The target is a methyltransferase type 11 domain-containing protein from unclassified Theionarchaea.

Target sequence, possibly a single domain: MTRPAVCNFLAYLEGIDITHLEKNVLECGVGGRYPPLALFYERGHKTYGIDIADDRIVLANAFSREHDMNLNIIRGDMRDIPFDNESFSFVYECDSMCHLTKKDTNVTIKEMTRVLKKGGYLSVGFFLLDNWPLDGEERNAGEFWIHYGGRDVVHSYFTDDEPEQYFADLEIVWKEKRTILYRDAIAQISQKDWIEWYDDTWTRYSREEWINLYNERLLRYRQSSLQYIAQKPI

Starting nanobody, numbered sequentially along the chain: QVQLQESGGGLVQAGGSLRLSCAASGSDLSGAIMGWYRQAPGKQREFVAISKEATDFAAGSVKGRFTISRDNAKNTVYLQMNSLEPEDTAVYYCNVDVEGVSYWGQGTQVTVSA

Backbone model:
């Protein structure tokens, strides 16, 4: 299993001179069955990972044992990273900050920058407001709240230029917008079922606009995201 | 490579219930779009139910009788089928869309006798 953002980060790093940087890396939000951190391990990095969710850490550690990899995964909150200043040459997250408020996203990027060595590289991603459909109740601009699992969970979506504010202390060296269309999920939905779906989902479209979108549904049902790679100044 | 394994099909009398399962390996299904589709003999494959995060939707023909659910800890999506009718007889397919790549199971037969 491959995460495009992690592959982009590795490809970027392989395309520049990083021989002066120690090969050590931190992944924030490393939990899950197939930790992308393994890709850095296979390339000779000393790897570290944090996640706040114990069940996800258990899954990542099972992967580590199965593949005989020492990934160094511990419990930690990316808003208060349990490592010293300037510990890592490379710091990244992949689809981990999307469940933080925009305020906490800023806190997290500041923490990732703190533990990043001068001259080191950071990779982060953001989901965009042109995602469709946008589920949940918008309580602050671009922050959509969904109730599940007995709690409210935020899903934060950004305008295309909005994340630029988070990189004031860094130099952006690479940026990509990616749009993924989910055609099979909706290809076989009838128009009748499409219209009824309006009442079971949240969307920024009016009912009339929703009905008129049926013939464009294969072009509209999508996920859009940004990825940034940034360098910490010397 | 994502692999999907459906189970839980079989023969059931009209009015009965079945629970279909679709277990995934090779990818974490958190955040994936998951669905169930069916194909009766001589008919086109049709939509049954879809789940995206906390939003679930079922086709009008099965609404109120079929419920999609997921268990992310088990990497599994379910279809609870109640009040089954002979017209529900079909091969049921699990579909998972992970980051724009669509995966299909091999299908599980559901047969509802009168």
């Amino acid at each position: 299993m491959t995460r495009p953002a992690v592959c982009n980060f590795l490809a970027y790093l392989e395309g520049i001179d990083i021989t002066h940087l120690e090969k050590n890396v931190l992944e924030c939000g490393v939990g899950g069955r197939y930790p992308p951190l393994a890709l850095f391990y296979e390339r000779g990095h000393k790897t570290y990972g944090i996640d706040i969710a114990d069940d996800r850490i258990v899954l990542a550690n099972a992967f580590s044992r199965e593949h005989d990899m020492n990934l160094n995964i511990i419990r930690g909150d990316m808003r208060d990273i349990p490592f010293d200043n300037e510990s890592f040459s490379f710091v990244y997250e992949c689809d981990s900050m999307c469940h933080l408020t925009k305020k906490d996203t800023n806190v997290t990027i500041k923490e990732m920058t703190r533990v990043l060595k001068k001259g080191g590289y950071l990779s982060v991603g953001f989901f965009l407001l042109d995602n469709w459909p946008l589920d949940g109740e918008e309580r602050n601009a671009g922050e959509f709240w969904i109730h599940y699992g007995g709690r409210d969970v935020v899903h934060s979506y950004f305008t295309d230029d909005e994340p630029e504010q988070y990189f004031a202390d860094l130099e952006i060296v690479w940026k990509e917008k990616r749009t993924i269309l989910y055609r099979d999920a909706i290809a076989q939905i009838s128009q009748k079922d499409w219209i009824e779906w309006y009442d079971d989902t949240w969307t920024r479209y009016s009912r009339e606009e929703w009905i008129n979108l049926y013939n464009e549904r294969l072009l509209r049902y999508r996920q859009s995201s940004l990825q940034y790679i940034a360098q910490k100044p010397i | 490579q994502v692999q999907l394994q459906e189970s839980g099909g079989g023969l059931v009398q009209a009015g009965g219930s079945l629970r279909l399962s679709c277990a995934a390996s090779g990818s974490d299904l958190s955040g994936a779009i998951m669905g169930w589709y069916r194909q009766a003999p001589g008919k086109q494959r049709e939509f049954v139910a879809i789940s995206k995060e906390a939003t679930d939707f079922a086709a009008g023909s099965v609404k109120g009788r079929f419920t999609i659910s997921r268990d992310n800890a088990k990497n599994t999506v379910y279809l609870q089928m109640n009040s089954l009718e002979p017209e529900d007889t079909a091969v049921y397919y699990c579909n998972v869309d992970v980051e724009g790549v669509s995966y299909w199971g091999q299908g599980t037969q559901v047969t509802v006798s009168a």

All structures and outcomes here come from computation, and no binding has been measured.

## Step 1: K52R, T55N, F57Q

In the binder's CDR2, Lys52 forms a salt bridge with target Asp135, Thr55 rests on target Thr201, and Phe57 lies against target Asp193, Glu196 and Trp197.

With K52R, T55N and F57Q, the design ranks far lower, so the start remains the reference. No reliable binding arrangement emerges. Losing the ring beside target Trp197 may be costly, but the mutations are not tested separately.

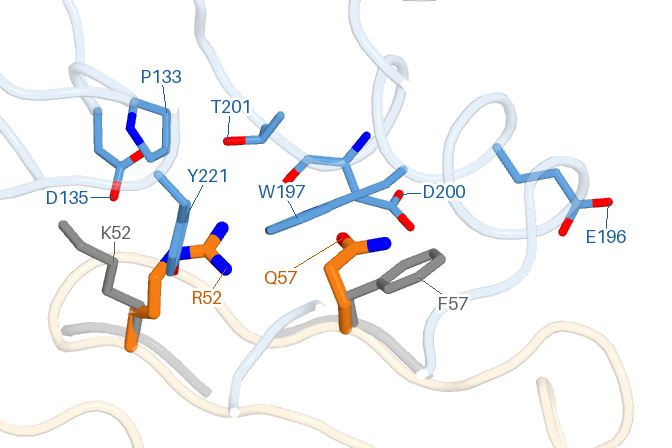
F57Q and K52R overlaid on the earlier pose near target Asp135 and Trp197, with old side chains gray, new ones orange and target residues blue. These views use one predicted model apiece and draw its polar contacts as dashes; the description keeps to bonds found in a majority of the models.

## Step 2: K52R, A54F, T55M

K52R returns, joined by A54F and T55M. Binder Lys52 and Thr55 have the contacts above, and Ala54 touches target Tyr148.

Predicted affinity is higher, and this becomes the reference. Arg52 keeps the salt bridge, packs on target Pro133 and Tyr221, and hydrogen-bonds to the latter. Phe54 covers target Ile146, Tyr148 and His155, while Met55 reaches target Asp135 and Trp197. The larger side chains probably bury more surface together. K52R evidently need not disrupt the complex.

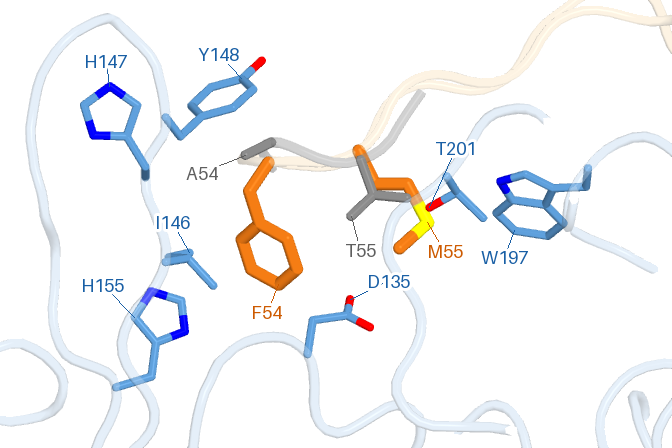
A54F and T55M with target Asp135, Ile146, Tyr148, His155 and Trp197.

## Step 3: F54D, N95D

F54D replaces the binder ring on target Ile146, Tyr148 and His155. N95D changes a CDR3 residue with no consistent target contact.

The variant ranks much lower and is dropped. Its placement is uncertain, but a carboxylate would probably be hard to bury on that largely hydrophobic patch.

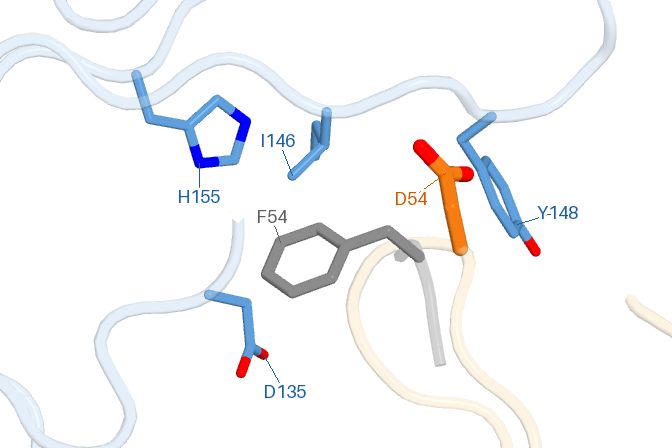
F54D overlaid on the earlier pose, with target Ile146, Tyr148 and His155.

## Step 4: D56Q, F57V, G100S

Binder Asp56 has no lasting contact, Phe57 packs against target Ile189, Asp193 and Trp197, and Gly100 in CDR3 grazes target Ile180, Leu181 and Tyr182.

D56Q, F57V and G100S leave predicted affinity far lower, and the reference stands. No dependable pose is found. Valine may be too short to replace the ring, though the other mutations could contribute.

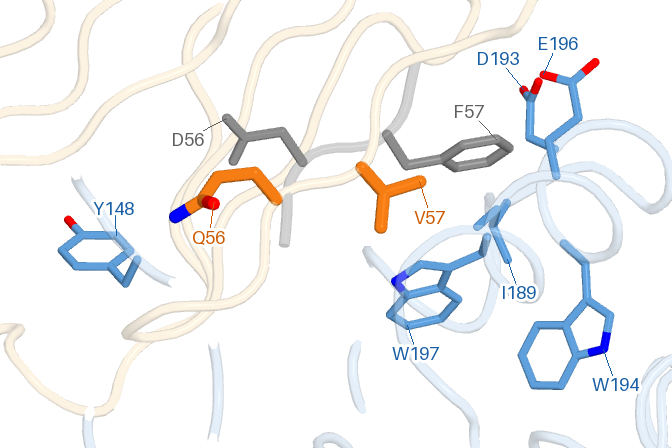
F57V and D56Q near target Tyr148, Ile189, Asp193 and Trp197.

## Step 5: D56E, V98D

D56E lengthens a CDR2 side chain with no regular partner. V98D puts a charge in CDR3, where valine only brushes target Thr2.

This pair ranks higher and is carried forward. Neither new residue holds a steady contact. Elsewhere, binder Trp104 gains packing and a hydrogen bond with target Asp184, and binder Tyr37 packs on target Ala185. Binder Arg52 and Phe57 lose their packing on target Pro133 and Ile189, respectively. The benefit may be indirect, as the mutated residues' contacts do not explain it.

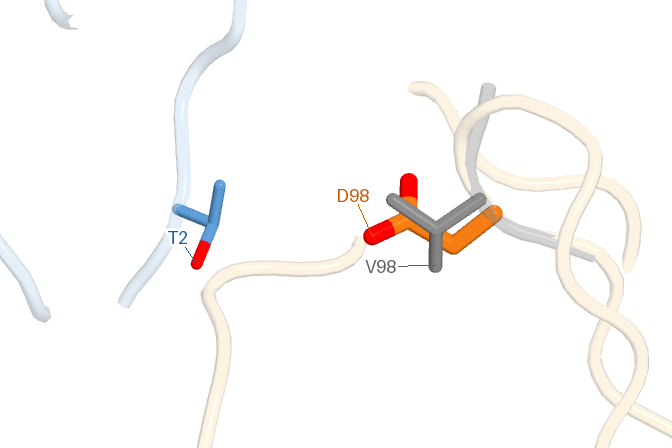
V98D beside target Thr2.

## Step 6: E53D, F54V, G100R

Binder Glu53 lightly touches target His99 and His155, and Gly100 skims target Ile180 to Tyr182. Binder Phe54 sits against target His99, Ile146, Tyr148, Val153 and His155.

After E53D, F54V and G100R, predicted affinity is much lower, so none is kept. The binder has no well-defined position. Valine probably covers too little of the ring's patch, and arginine could crowd a site that held glycine.

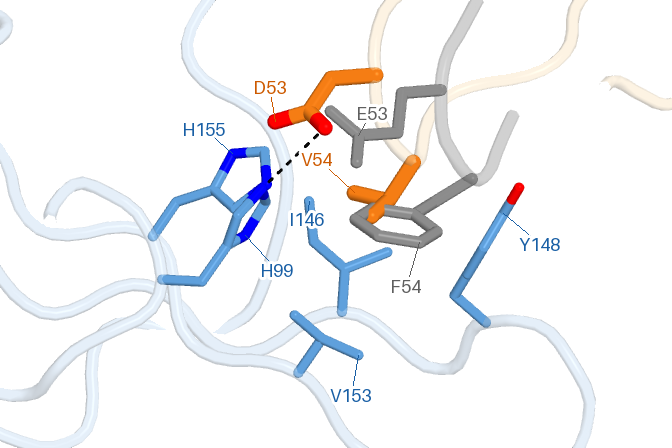
F54V and E53D with target His99, Ile146, Tyr148, Val153 and His155.

## Step 7: I33F, R52I, F54I

In CDR1, Ile33 packs against target Tyr182, Ala185 and Tyr221. Binder Arg52 makes glancing contacts, including target Asp135 and Tyr221, and Phe54 occupies the patch around target Tyr148.

Combining I33F, R52I and F54I gives a far lower rank, leaving the reference in place. Without a trustworthy pose, added bulk at 33, lost charge at 52 and the missing ring at 54 are all plausible causes.

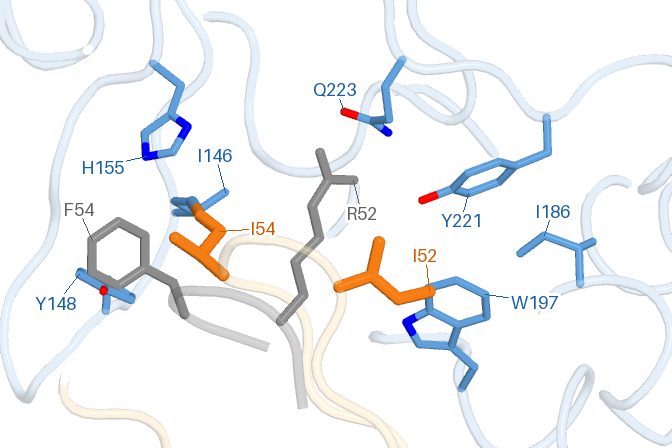
F54I and R52I near target Ile146, Tyr148, His155 and Tyr221.

## Step 8: L29F, S30Y, D97E

L29F and S30Y add rings to CDR1, where Leu29 has no stable contact and Ser30 just reaches target Arg56. D97E extends a CDR3 residue that packs on target Tyr182.

The result ranks higher and becomes the reference. Glu97 lies along target Tyr182 to Ala185, hydrogen-bonding to the backbone of Arg183, Asp184 and Ala185. Its extra methylene probably brings the carboxylate within reach of those amides. The new rings add no direct packing, but neighbouring binder Asp28 gains contacts with target Gly32, Arg33 and Tyr34, so either loop may contribute.

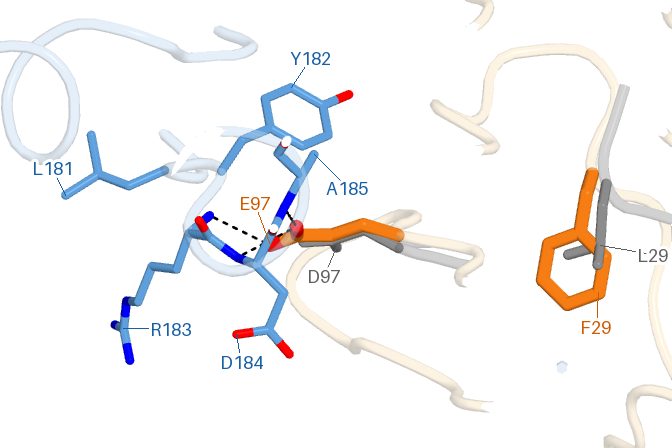
D97E and L29F, with target Leu181 to Ala185.

## Step 9: A32G, Y103L

A32G in CDR1 and Y103L in CDR3 trim residues that make no persistent target contact.

Predicted affinity is about the same, and neither is retained. Gly32 grazes target Tyr182, Leu103 finds no partner, and binder Phe54 loses its packing on target Ile146. The original side chains appear to contribute little.

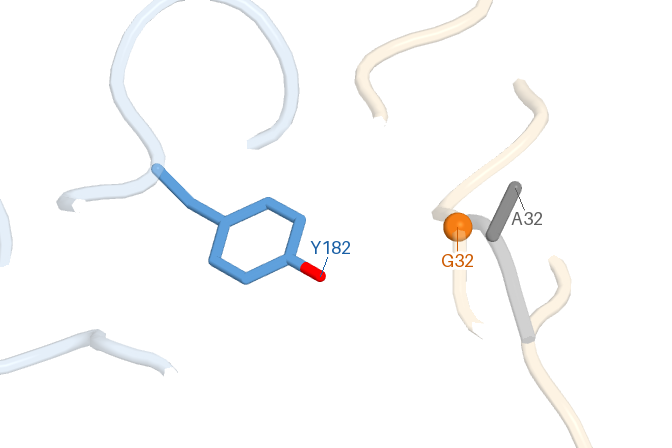
A32G beside target Tyr182.

## Step 10: F57Y, D98K

F57Y adds a hydroxyl to the binder ring on target Asp193 and Trp197. D98K reverses the charge of a residue with no steady partner.

The design ranks far lower and is set aside. Tyr57 keeps only the Trp197 contact, while Lys98 sits near target Arg3, which likely repels it. Binder Gly26 and Asp28 also lose hydrogen bonds to the backbone of target Met1 and Tyr34, respectively. Either mutation could be responsible.

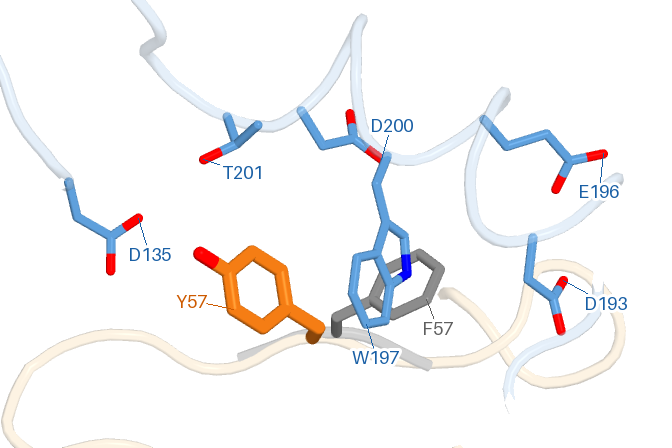
F57Y among target Asp193, Glu196, Trp197 and Asp200.

## Step 11: G31L, A58V

Gly31 in CDR1 just touches target Tyr182, and Ala58 in CDR2 has no consistent contact.

G31L and A58V leave the rank essentially unchanged, so the reference stays. Leu31 packs on target Asp95 and Phe127, while Val58 gains nothing. The new packing may be offset by the cost of burying an acid or losing glycine's flexibility.

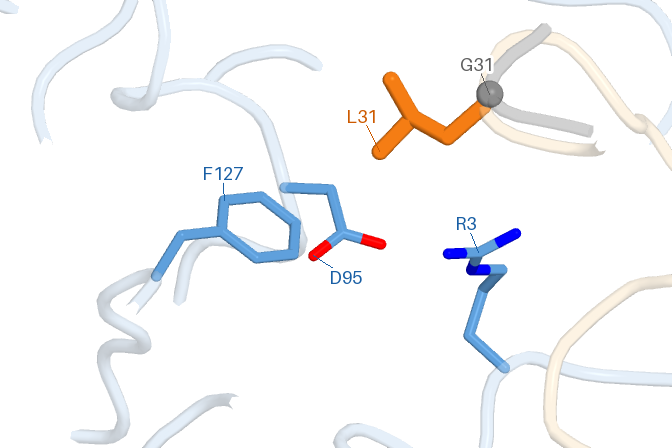
G31L with target Arg3, Asp95 and Phe127.

## Step 12: I50L, F57N, E97I

Binder Ile50 and Phe57 both touch target Trp197, with Phe57 also on target Asp193. Binder Glu97 holds the target backbone from Arg183 to Ala185.

Predicted affinity is far lower with I50L, F57N and E97I, and they are discarded. Leu50 and Asn57 still touch Trp197, but the Asp193 contact goes. Ile97 packs on target Tyr182 and Ala185, yet its side chain cannot accept hydrogen bonds, a likely part of the loss. Binder Asp28 also loses contacts with target Gly32 to Tyr34.

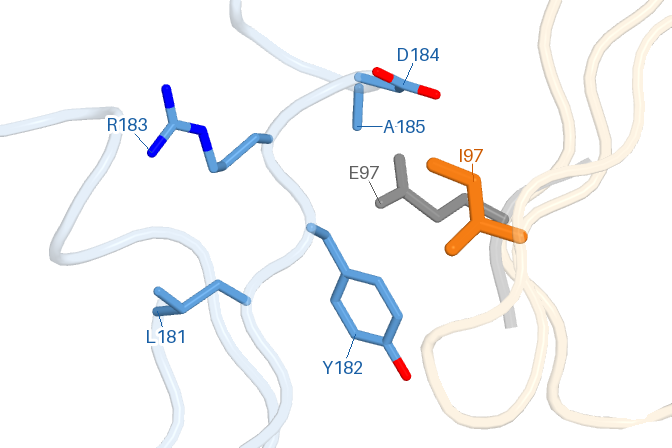
E97I alongside target Leu181 to Ala185.

## Step 13: R52P, N95T, E99Q

Binder Arg52 packs on target Pro133 and hydrogen-bonds to target Tyr221. In CDR3, Asn95 brushes target Asp184 and Ala185, and Glu99 rests on target Pro4, near the like-charged target Asp95.

R52P, N95T and E99Q together rank much lower and are not adopted. Gln99 removes the like-charge pairing, packs on target Ile180 and hydrogen-bonds to target Arg178. However, Pro52 only grazes Tyr221, Thr95 has no steady contact, and binder Asp28 loses contacts with target Gly32 and Arg33. These losses, perhaps with proline distorting CDR2, could mask a local benefit.

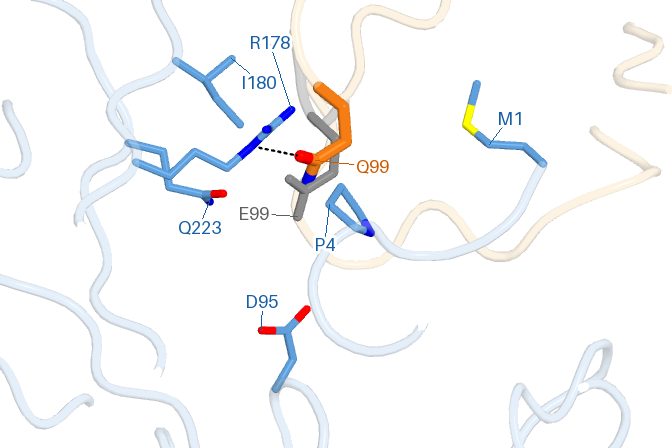
E99Q with target Pro4, Asp95, Arg178 and Ile180.

## Step 14: F54L, F57Y

F54L and F57Y alter both CDR2 rings. Phe54 covers target His99, Ile146, Tyr148 and Val153, and Phe57 meets target Asp193 and Trp197.

Predicted affinity is far lower, and the reference holds. Leu54 loses His99, and Tyr57 hydrogen-bonds to Trp197 but again loses Asp193. Binder Met55 comes off Trp197, and binder Glu56 loses a hydrogen bond to target Tyr148. Even conservative replacements seem to unsettle this loop's fit.

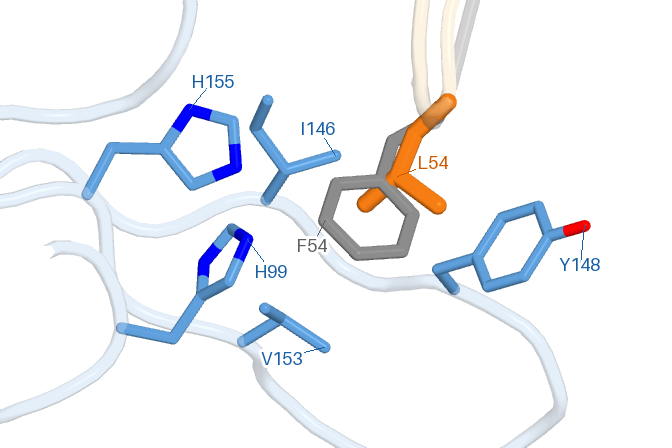
F54L with target His99, Ile146, Tyr148, Val153 and His155.

## What the predictions favor

The best design comes from step 8 and carries L29F, S30Y, K52R, A54F, T55M, D56E, D97E and V98D. It ranks far higher than the start, with moderate confidence in its predicted interface.

Final sequence: QVQLQESGGGLVQAGGSLRLSCAASGSDFYGAIMGWYRQAPGKQREFVAISREFMEFAAGSVKGRFTISRDNAKNTVYLQMNSLEPEDTAVYYCNVEDEGVSYWGQGTQVTVSA

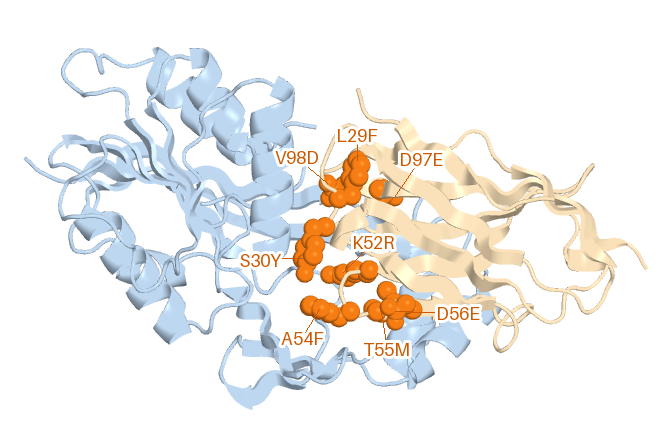
The whole final complex, with the target pale blue, the binder pale orange and side chains that differ from the start as orange spheres.

The predictions favor large hydrophobic side chains in CDR2: Phe54 on the target's Ile146 and Tyr148 patch, and Phe57 with Ile50 and Met55 around target Trp197. They also favor binder Arg52 reaching target Tyr221, and binder Glu97 accepting hydrogen bonds from the target backbone at Arg183 to Ala185. Binder Ile33, Tyr37, Ser102 and Trp104 support the same target loop, while binder Asp28 holds target Gly32 to Tyr34.

The changes to avoid are replacing either CDR2 phenylalanine, putting isoleucine or proline at 52, making 97 hydrophobic, and placing a positive charge at 98 near target Arg3. Every variant with one of these ranks far lower, although each carries other mutations, so individual effects remain inferences.